# Side-chain swaps in a minibinder against adenylate kinase

The target was adenylate kinase from *Methylorubrum extorquens*.

Target sequence: MRIILLGPPGAGKGTQSERIVERYRVPQLSTGDMLRAAVAAETPVGLEAKAIMESGGLVSDAIVVGIVADRIEEADAKNGFILDGFPRTVEQAKALDAMLAQKGIALDAVVEFVVDETALVGRIAKRAEETAARGQPVRKDDTPEVFKTRLDAYRKQTAPLSDYYAGTGLLRKIDGMKPIDVVTGDVTALLDGFRETASS

Starting binder sequence: RAEFFGFFDPEFFELFEENFPEFLRRVRRAYRRLGIRDPEARRRLFRKMYAEFLLDIYAEYDRYERRD

The predicted pose of the binder on its target:
Amino acid sequence: MRIILLGPPGAGKGTQSERIVERYRVPQLSTGDMLRAAVAAETPVGLEAKAIMESGGLVSDAIVVGIVADRIEEADAKNGFILDGFPRTVEQAKALDAMLAQKGIALDAVVEFVVDETALVGRIAKRAEETAARGQPVRKDDTPEVFKTRLDAYRKQTAPLSDYYAGTGLLRKIDGMKPIDVVTGDVTALLDGFRETASS
Amino acid sequence: RAEFFGFFDPEFFELFEENFPEFLRRVRRAYRRLGIRDPEARRRLFRKMYAEFLLDIYAEYDRYERRD
Repeated sequence: MRIILLGPPGAGKGTQSERIVERYRVPQLSTGDMLRAAVAAETPVGLEAKAIMESGGLVSDAIVVGIVADRIEEADAKNGFILDGFPRTVEQAKALDAMLAQKGIALDAVVEFVVDETALVGRIAKRAEETAARGQPVRKDDTPEVFKTRLDAYRKQTAPLSDYYAGTGLLRKIDGMKPIDVVTGDVTALLDGFRETASS
Repeated sequence: RAEFFGFFDPEFFELFEENFPEFLRRVRRAYRRLGIRDPEARRRLFRKMYAEFLLDIYAEYDRYERRD
């Protein structure tokens, strides 16, 4: 099972990713974690990334695709994986798709957690109020104004990527506003359907 | 125009900007602690510390994207 997760912060994507890892026994691959691991392991692509960062540059899409290409060949990822945080652009998605095609690998689905922006901002504001009531510091990102700005930016950036994967037939949308356990049921029902189909 | 992962994402850029002043303070403290005054030696240390700083920003950006 090979999937991509799309969803804004606050949509429950992190919780669902953990539950998918546990149920389906596939690793969750994050680009920051893979990049740090590749640098630490001194792989050819990790050394290239390190040199670019040390020169004051930023890691290219080609280097990230190379890091993913190495990571998915590891024993725990050969039977499947969850990509989260990459791709973020259509260009990155095309580069990923080309690399997977060269390996004879196909994605099963791109799962997008869809949210109601107003309700999500309200949910974040309530959490911030409860955190403050317990005398704990409220995260800067949990203020309604900052969160709304970031949610708007997320939507603008993700719309072309969502359209791209819809065009390939891989996109599956899940209502992220339901209770967390109900969302897990919807995810499980979706992914079990693909597992049965892929086994055929 | 950039083909660089993350740099033009507003949230990545905000994390970078928020943490960069403290990163620079850490670099200046390292120069003082190690007695480094030579500009070339300073550039070498800065480059190594900057790579670690970027890795930290990438990790925080990933955690932000997954938060519930």

All structures and binding changes described here were predicted by computation, and none was measured.

## 1. R67Y

The R67Y swap, in the binder's C-terminal loop, was predicted to be slightly beneficial. Arginine had formed a salt bridge with target D142 but sat close to the positive R139. Tyrosine kept a backbone hydrogen bond to target G10, hydrogen-bonded to R127 and D142, and rested against R139. Relief of charge repulsion may explain the gain. This mutant became the parent for the next swap.

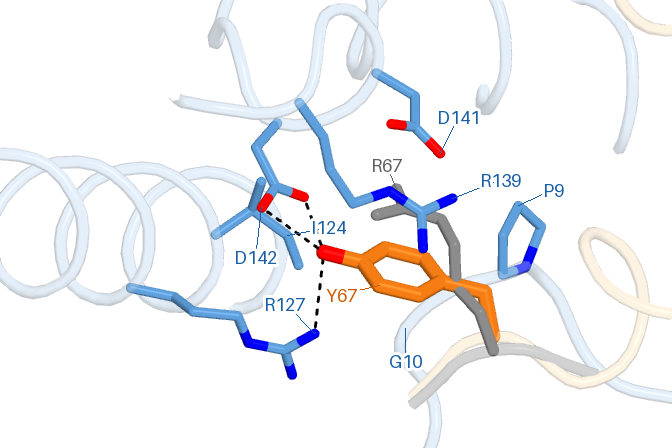
R67Y near target R127, R139 and D142, with the old side chain gray, the new one orange and target residues blue. The close-ups each come from a single predicted structure, whose polar contacts are dashed; the description keeps to bonds found in a majority of the models.

## 2. D68Q

Predicted affinity was lower with D68Q, at the binder's last residue. Aspartate had hydrogen-bonded to the target backbone from G12 through T15, a glycine-rich stretch of the kind that cradles anions. The mutant could not be placed reliably, so the lost charge was only a plausible cause. The parent was kept.

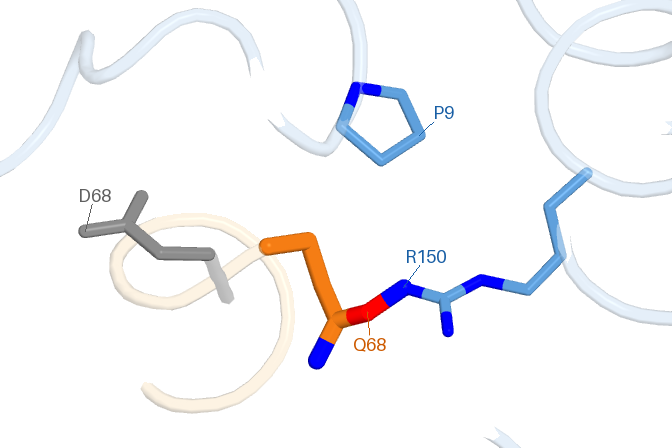
D68Q with target P9 and R150, the old binder overlaid on the new pose.

## 3. F4Q/D68M

The double swap F4Q/D68M was predicted to be deleterious and was dropped. In the parent, loop residue F4 lay against target L58, while D68 made polar contacts that methionine is ill equipped to replace. The mutant's binding geometry was uncertain, and neither swap could be blamed individually.

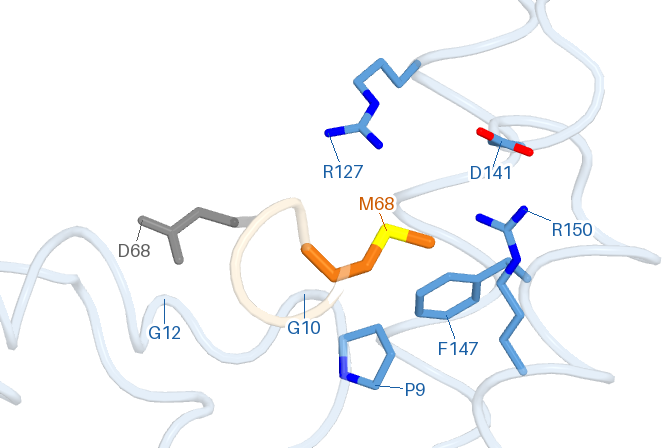
D68M near target G10, G12 and R127.

## 4. R66F

R66F, at the end of the binder's second helix, lowered predicted affinity. Arginine had lain against target Q28 and D84, polar neighbors that probably suited it better than a phenyl ring. No trustworthy model of the new complex was available to check this, and R66 stayed.

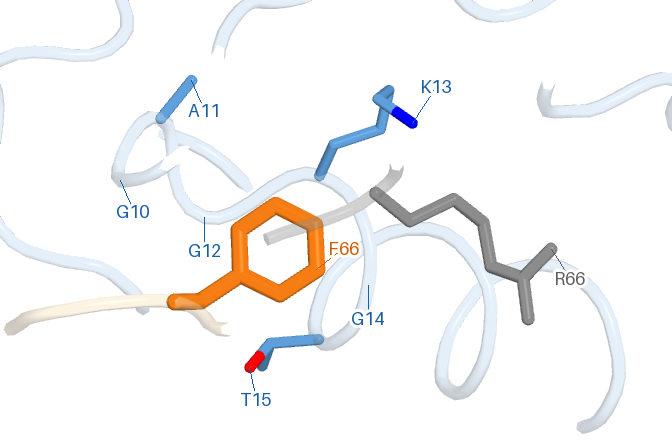
R66F beside target G10 through T15, the old binder overlaid on the new pose.

## 5. Y64A

Y64A, in the second helix, was predicted to be slightly deleterious. The tyrosine had nestled against target P9, D141 and R150, whereas alanine only grazed P9 and R150. Binder D62 also lost its hydrogen bonding to target T31. The ring seemed to provide modestly useful packing, and it was retained.

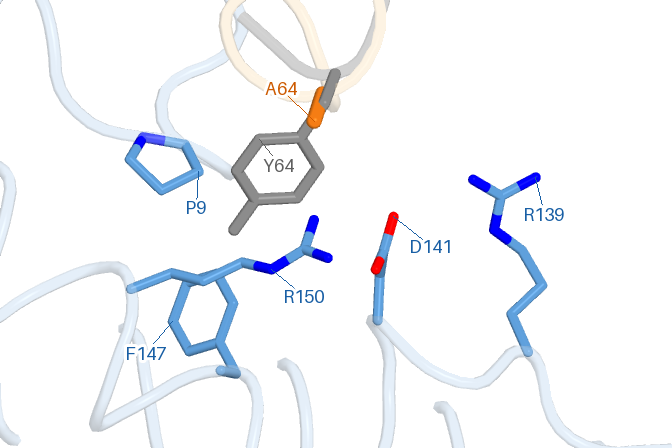
Y64A among target P9, D141 and R150.

## 6. E52W/D68L

With E52W/D68L, predicted affinity was far lower. The swaps removed two binder carboxylates: E52, which formed a salt bridge from the second helix to target R36, and D68, which engaged the glycine-rich stretch. Either loss could have mattered, but the mutant's placement was too uncertain to interpret. The parent stood.

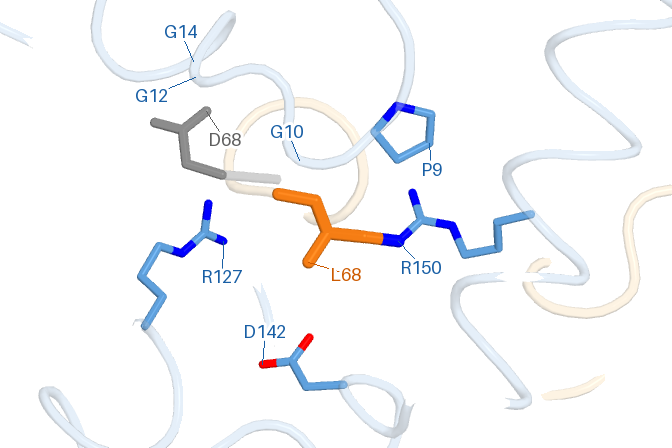
D68L near target G10, G12, G14 and R127.

## 7. F4D/Y50R

F4D/Y50R was predicted to be strongly beneficial. On the second helix, Y50 had contacted target G56. Arginine kept that contact, reached S55 and hydrogen-bonded to the backbone of E54, as suits a long, flexible donor. In the binder's N-terminal loop, D4 touched target L58, as F4 had. Binder L55 and Y58 also gained packing with target V39 and M53, respectively.

A closer fit along the helix may have helped, although neither swap was tested alone. The mutant became the new parent.

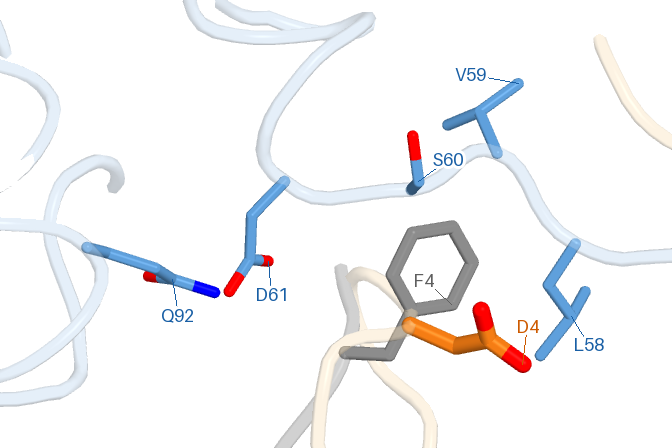
F4D near target L58, V59, S60, D61 and Q92.

## 8. L54M

Predicted affinity was slightly higher with L54M, in the second helix. Leucine had touched target M53 and G56, while methionine touched only M53. The flexible side chain may have fitted more comfortably, but the contacts did not explain the gain. The swap was carried forward.

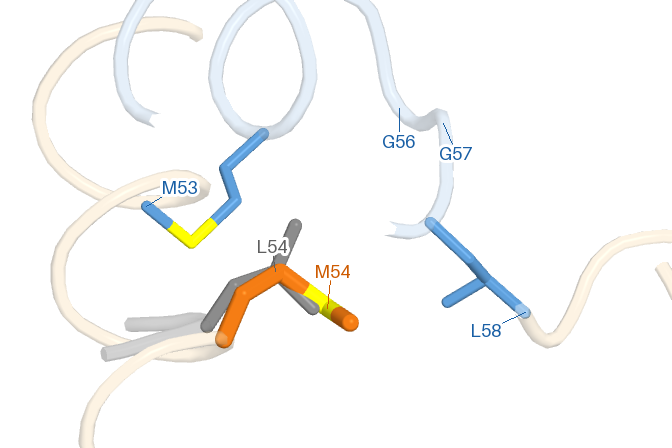
L54M beside target M53, G56 and L58.

## 9. L55Y

L55Y was predicted to be strongly deleterious and was discarded. From the second helix, leucine had fitted among target L35, R36, V39 and M53. That largely hydrophobic pocket may have been unable to accept a bigger ring with a hydroxyl, though the mutant gave no dependable structure.

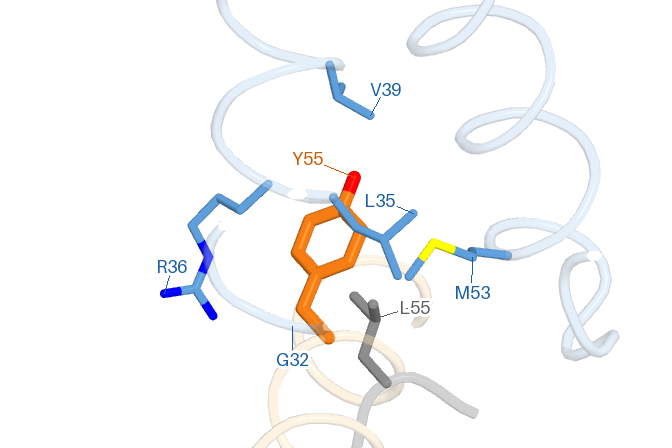
L55Y among target L35, R36, V39 and M53.

## 10. A51G/A59V

Together, the second-helix swaps A51G/A59V were predicted to be neutral. Glycine gave up most of alanine's contact with target M53 and E54. Valine pressed against target G32 and R36, where A59 had only brushed G32, and binder E52 lost its salt bridge to R36. The effects might have canceled or each been negligible. The parent was unchanged.

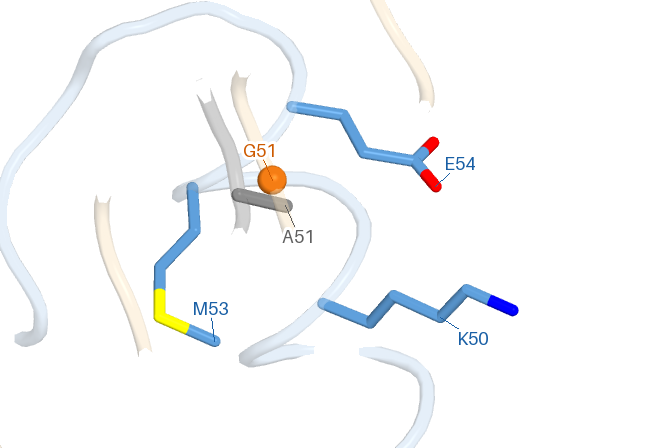
A51G near target K50, M53 and E54.

## 11. E65M/Y67R

E65M/Y67R left predicted affinity about the same. Late in the second helix, methionine traded glutamate's salt bridges with target K13 and R88 for packing against P9 and Y154, and removed a negative charge near D84. Restoring binder R67 recovered the bridge to target D142 but put positive charge near R127 and R139. Since tyrosine had been slightly favored earlier, E65M may have offset a small cost. Neither swap was kept.

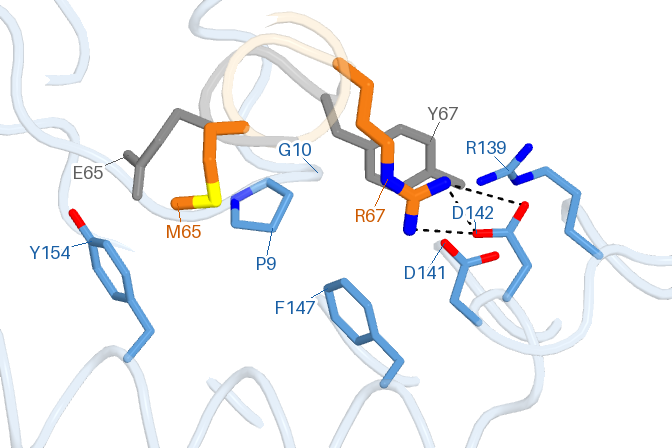
E65M/Y67R with target P9, R139, D142 and Y154.

## 12. A51G

On its own, A51G was predicted to be neutral. Contact with target M53 and E54 again faded, suggesting that the methyl group contributed little, and that A59V had added little in the earlier pair. The parent kept A51.

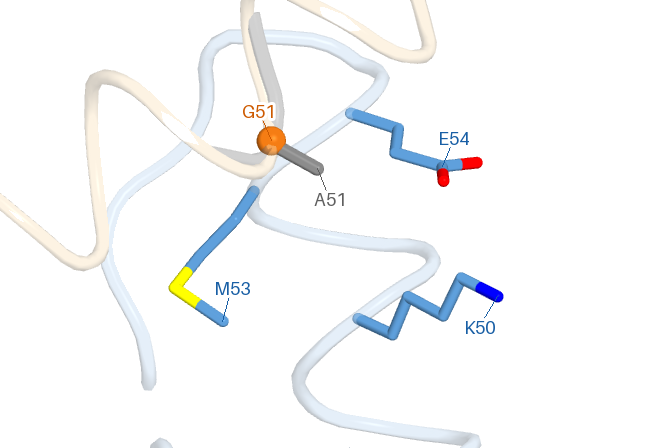
A51G beside target K50, M53 and E54.

## 13. Y61D

Y61D, in the second helix, made predicted affinity far lower and was rejected. Tyrosine had both lain against target R88 and hydrogen-bonded to it, while aspartate formed a salt bridge instead. Charge pairing apparently could not replace the ring, perhaps because stripping water from a short carboxylate is costly. Binder E14 also lost its bridge to target R150.

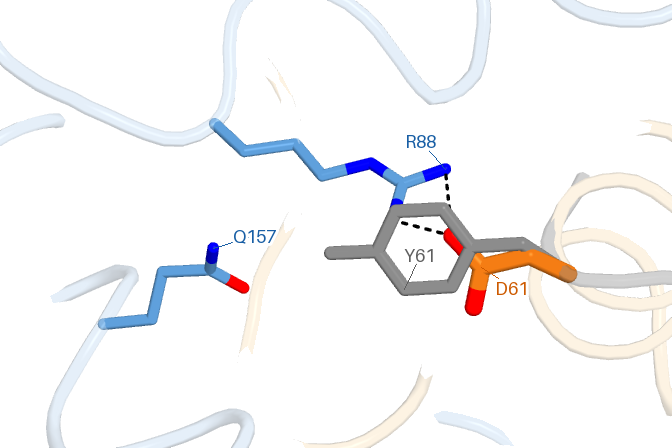
Y61D with target R88 and Q157.

## 14. E65N

The prediction for E65N was neutral. Asparagine kept the backbone hydrogen bond to target K13 and replaced the salt bridges to K13 and R88 with hydrogen bonds to K13 and D84. Ending the repulsion from D84 may have balanced the lost attraction. E65 remained in the parent.

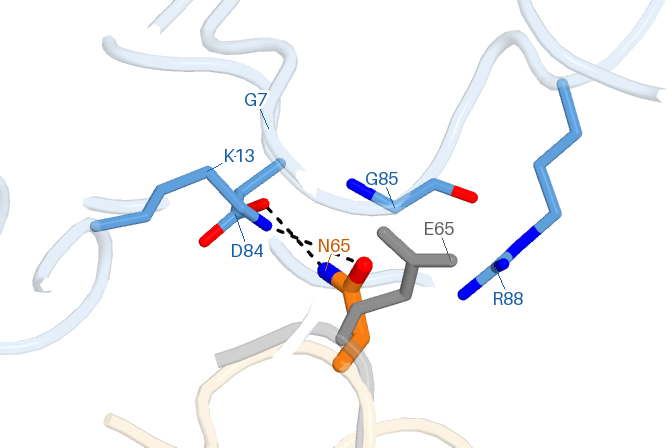
E65N among target K13, D84 and R88.

## 15. R47H

Predicted affinity hardly moved with R47H, in the second helix. Histidine still touched target E54 but lacked arginine's salt bridge, which suggested that this ion pair was dispensable. The swap was not adopted.

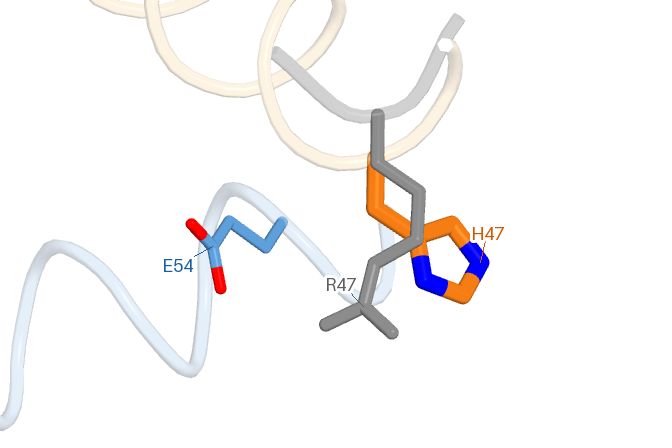
R47H beside target E54.

## 16. R50Q/L55R

R50Q/L55R was predicted to be strongly deleterious, and the parent was retained. One swap shortened the side chain that had reached the backbone of target E54. The other put a charge where leucine had met target L35, V39 and M53, next to the positive R36. That looked unfavorable, but the complex could not be modeled with confidence, and the two effects were not separated.

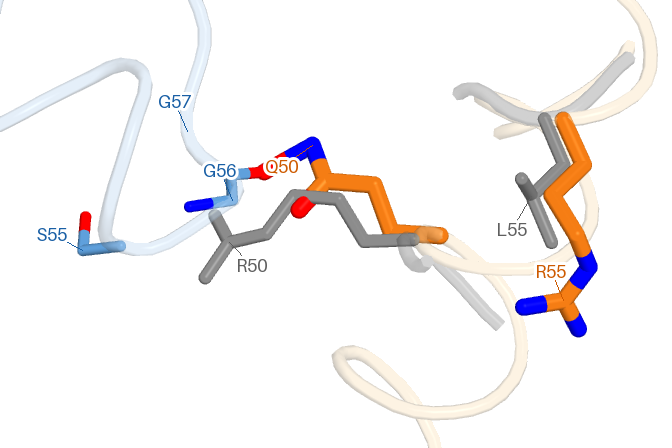
R50Q/L55R near target S55, G56 and G57, the old binder overlaid on the new pose.

## The resulting design

The best design was mutant 8, carrying F4D/Y50R/L54M/R67Y. Its predicted affinity was far higher than that of the starting binder, and its interface was modeled with moderate confidence.

Final binder sequence: RAEDFGFFDPEFFELFEENFPEFLRRVRRAYRRLGIRDPEARRRLFRKMRAEFMLDIYAEYDRYERYD

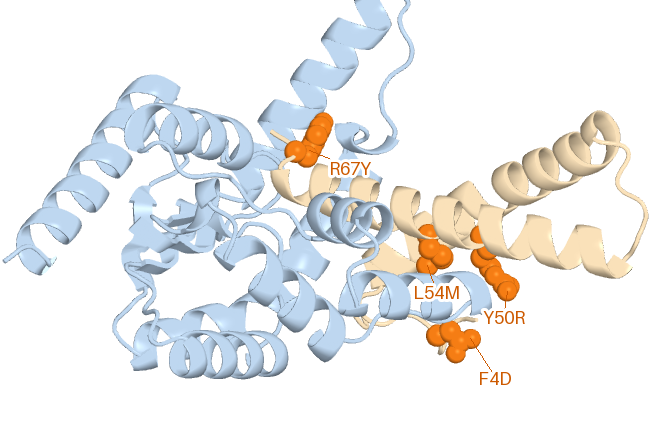
The whole final complex, with the target pale blue, the binder pale orange and side chains that differ from the start as orange spheres.

## What the predictions favored

The binder's second helix and tail carried most of the modeled interface. The predictions favored an aliphatic leucine at 55 for the pocket around target L35 and M53, tyrosine at 61 against target R88 and, more mildly, tyrosine at 64. They also favored arginine at 66 and aspartate at 68, the latter facing the backbone of target G12 through T15.

The largest predicted gain came from pairing binder D4 with R50, and M54 and Y67 each added a little. Binder positions 47, 51, 59 and 65 tolerated the swaps tried, even where salt bridges disappeared.

The changes to avoid were tyrosine at 55 and probably a positive charge there, aspartate at 61, and phenylalanine at 66. Every mutant that replaced D68 with an uncharged side chain also had lower predicted affinity.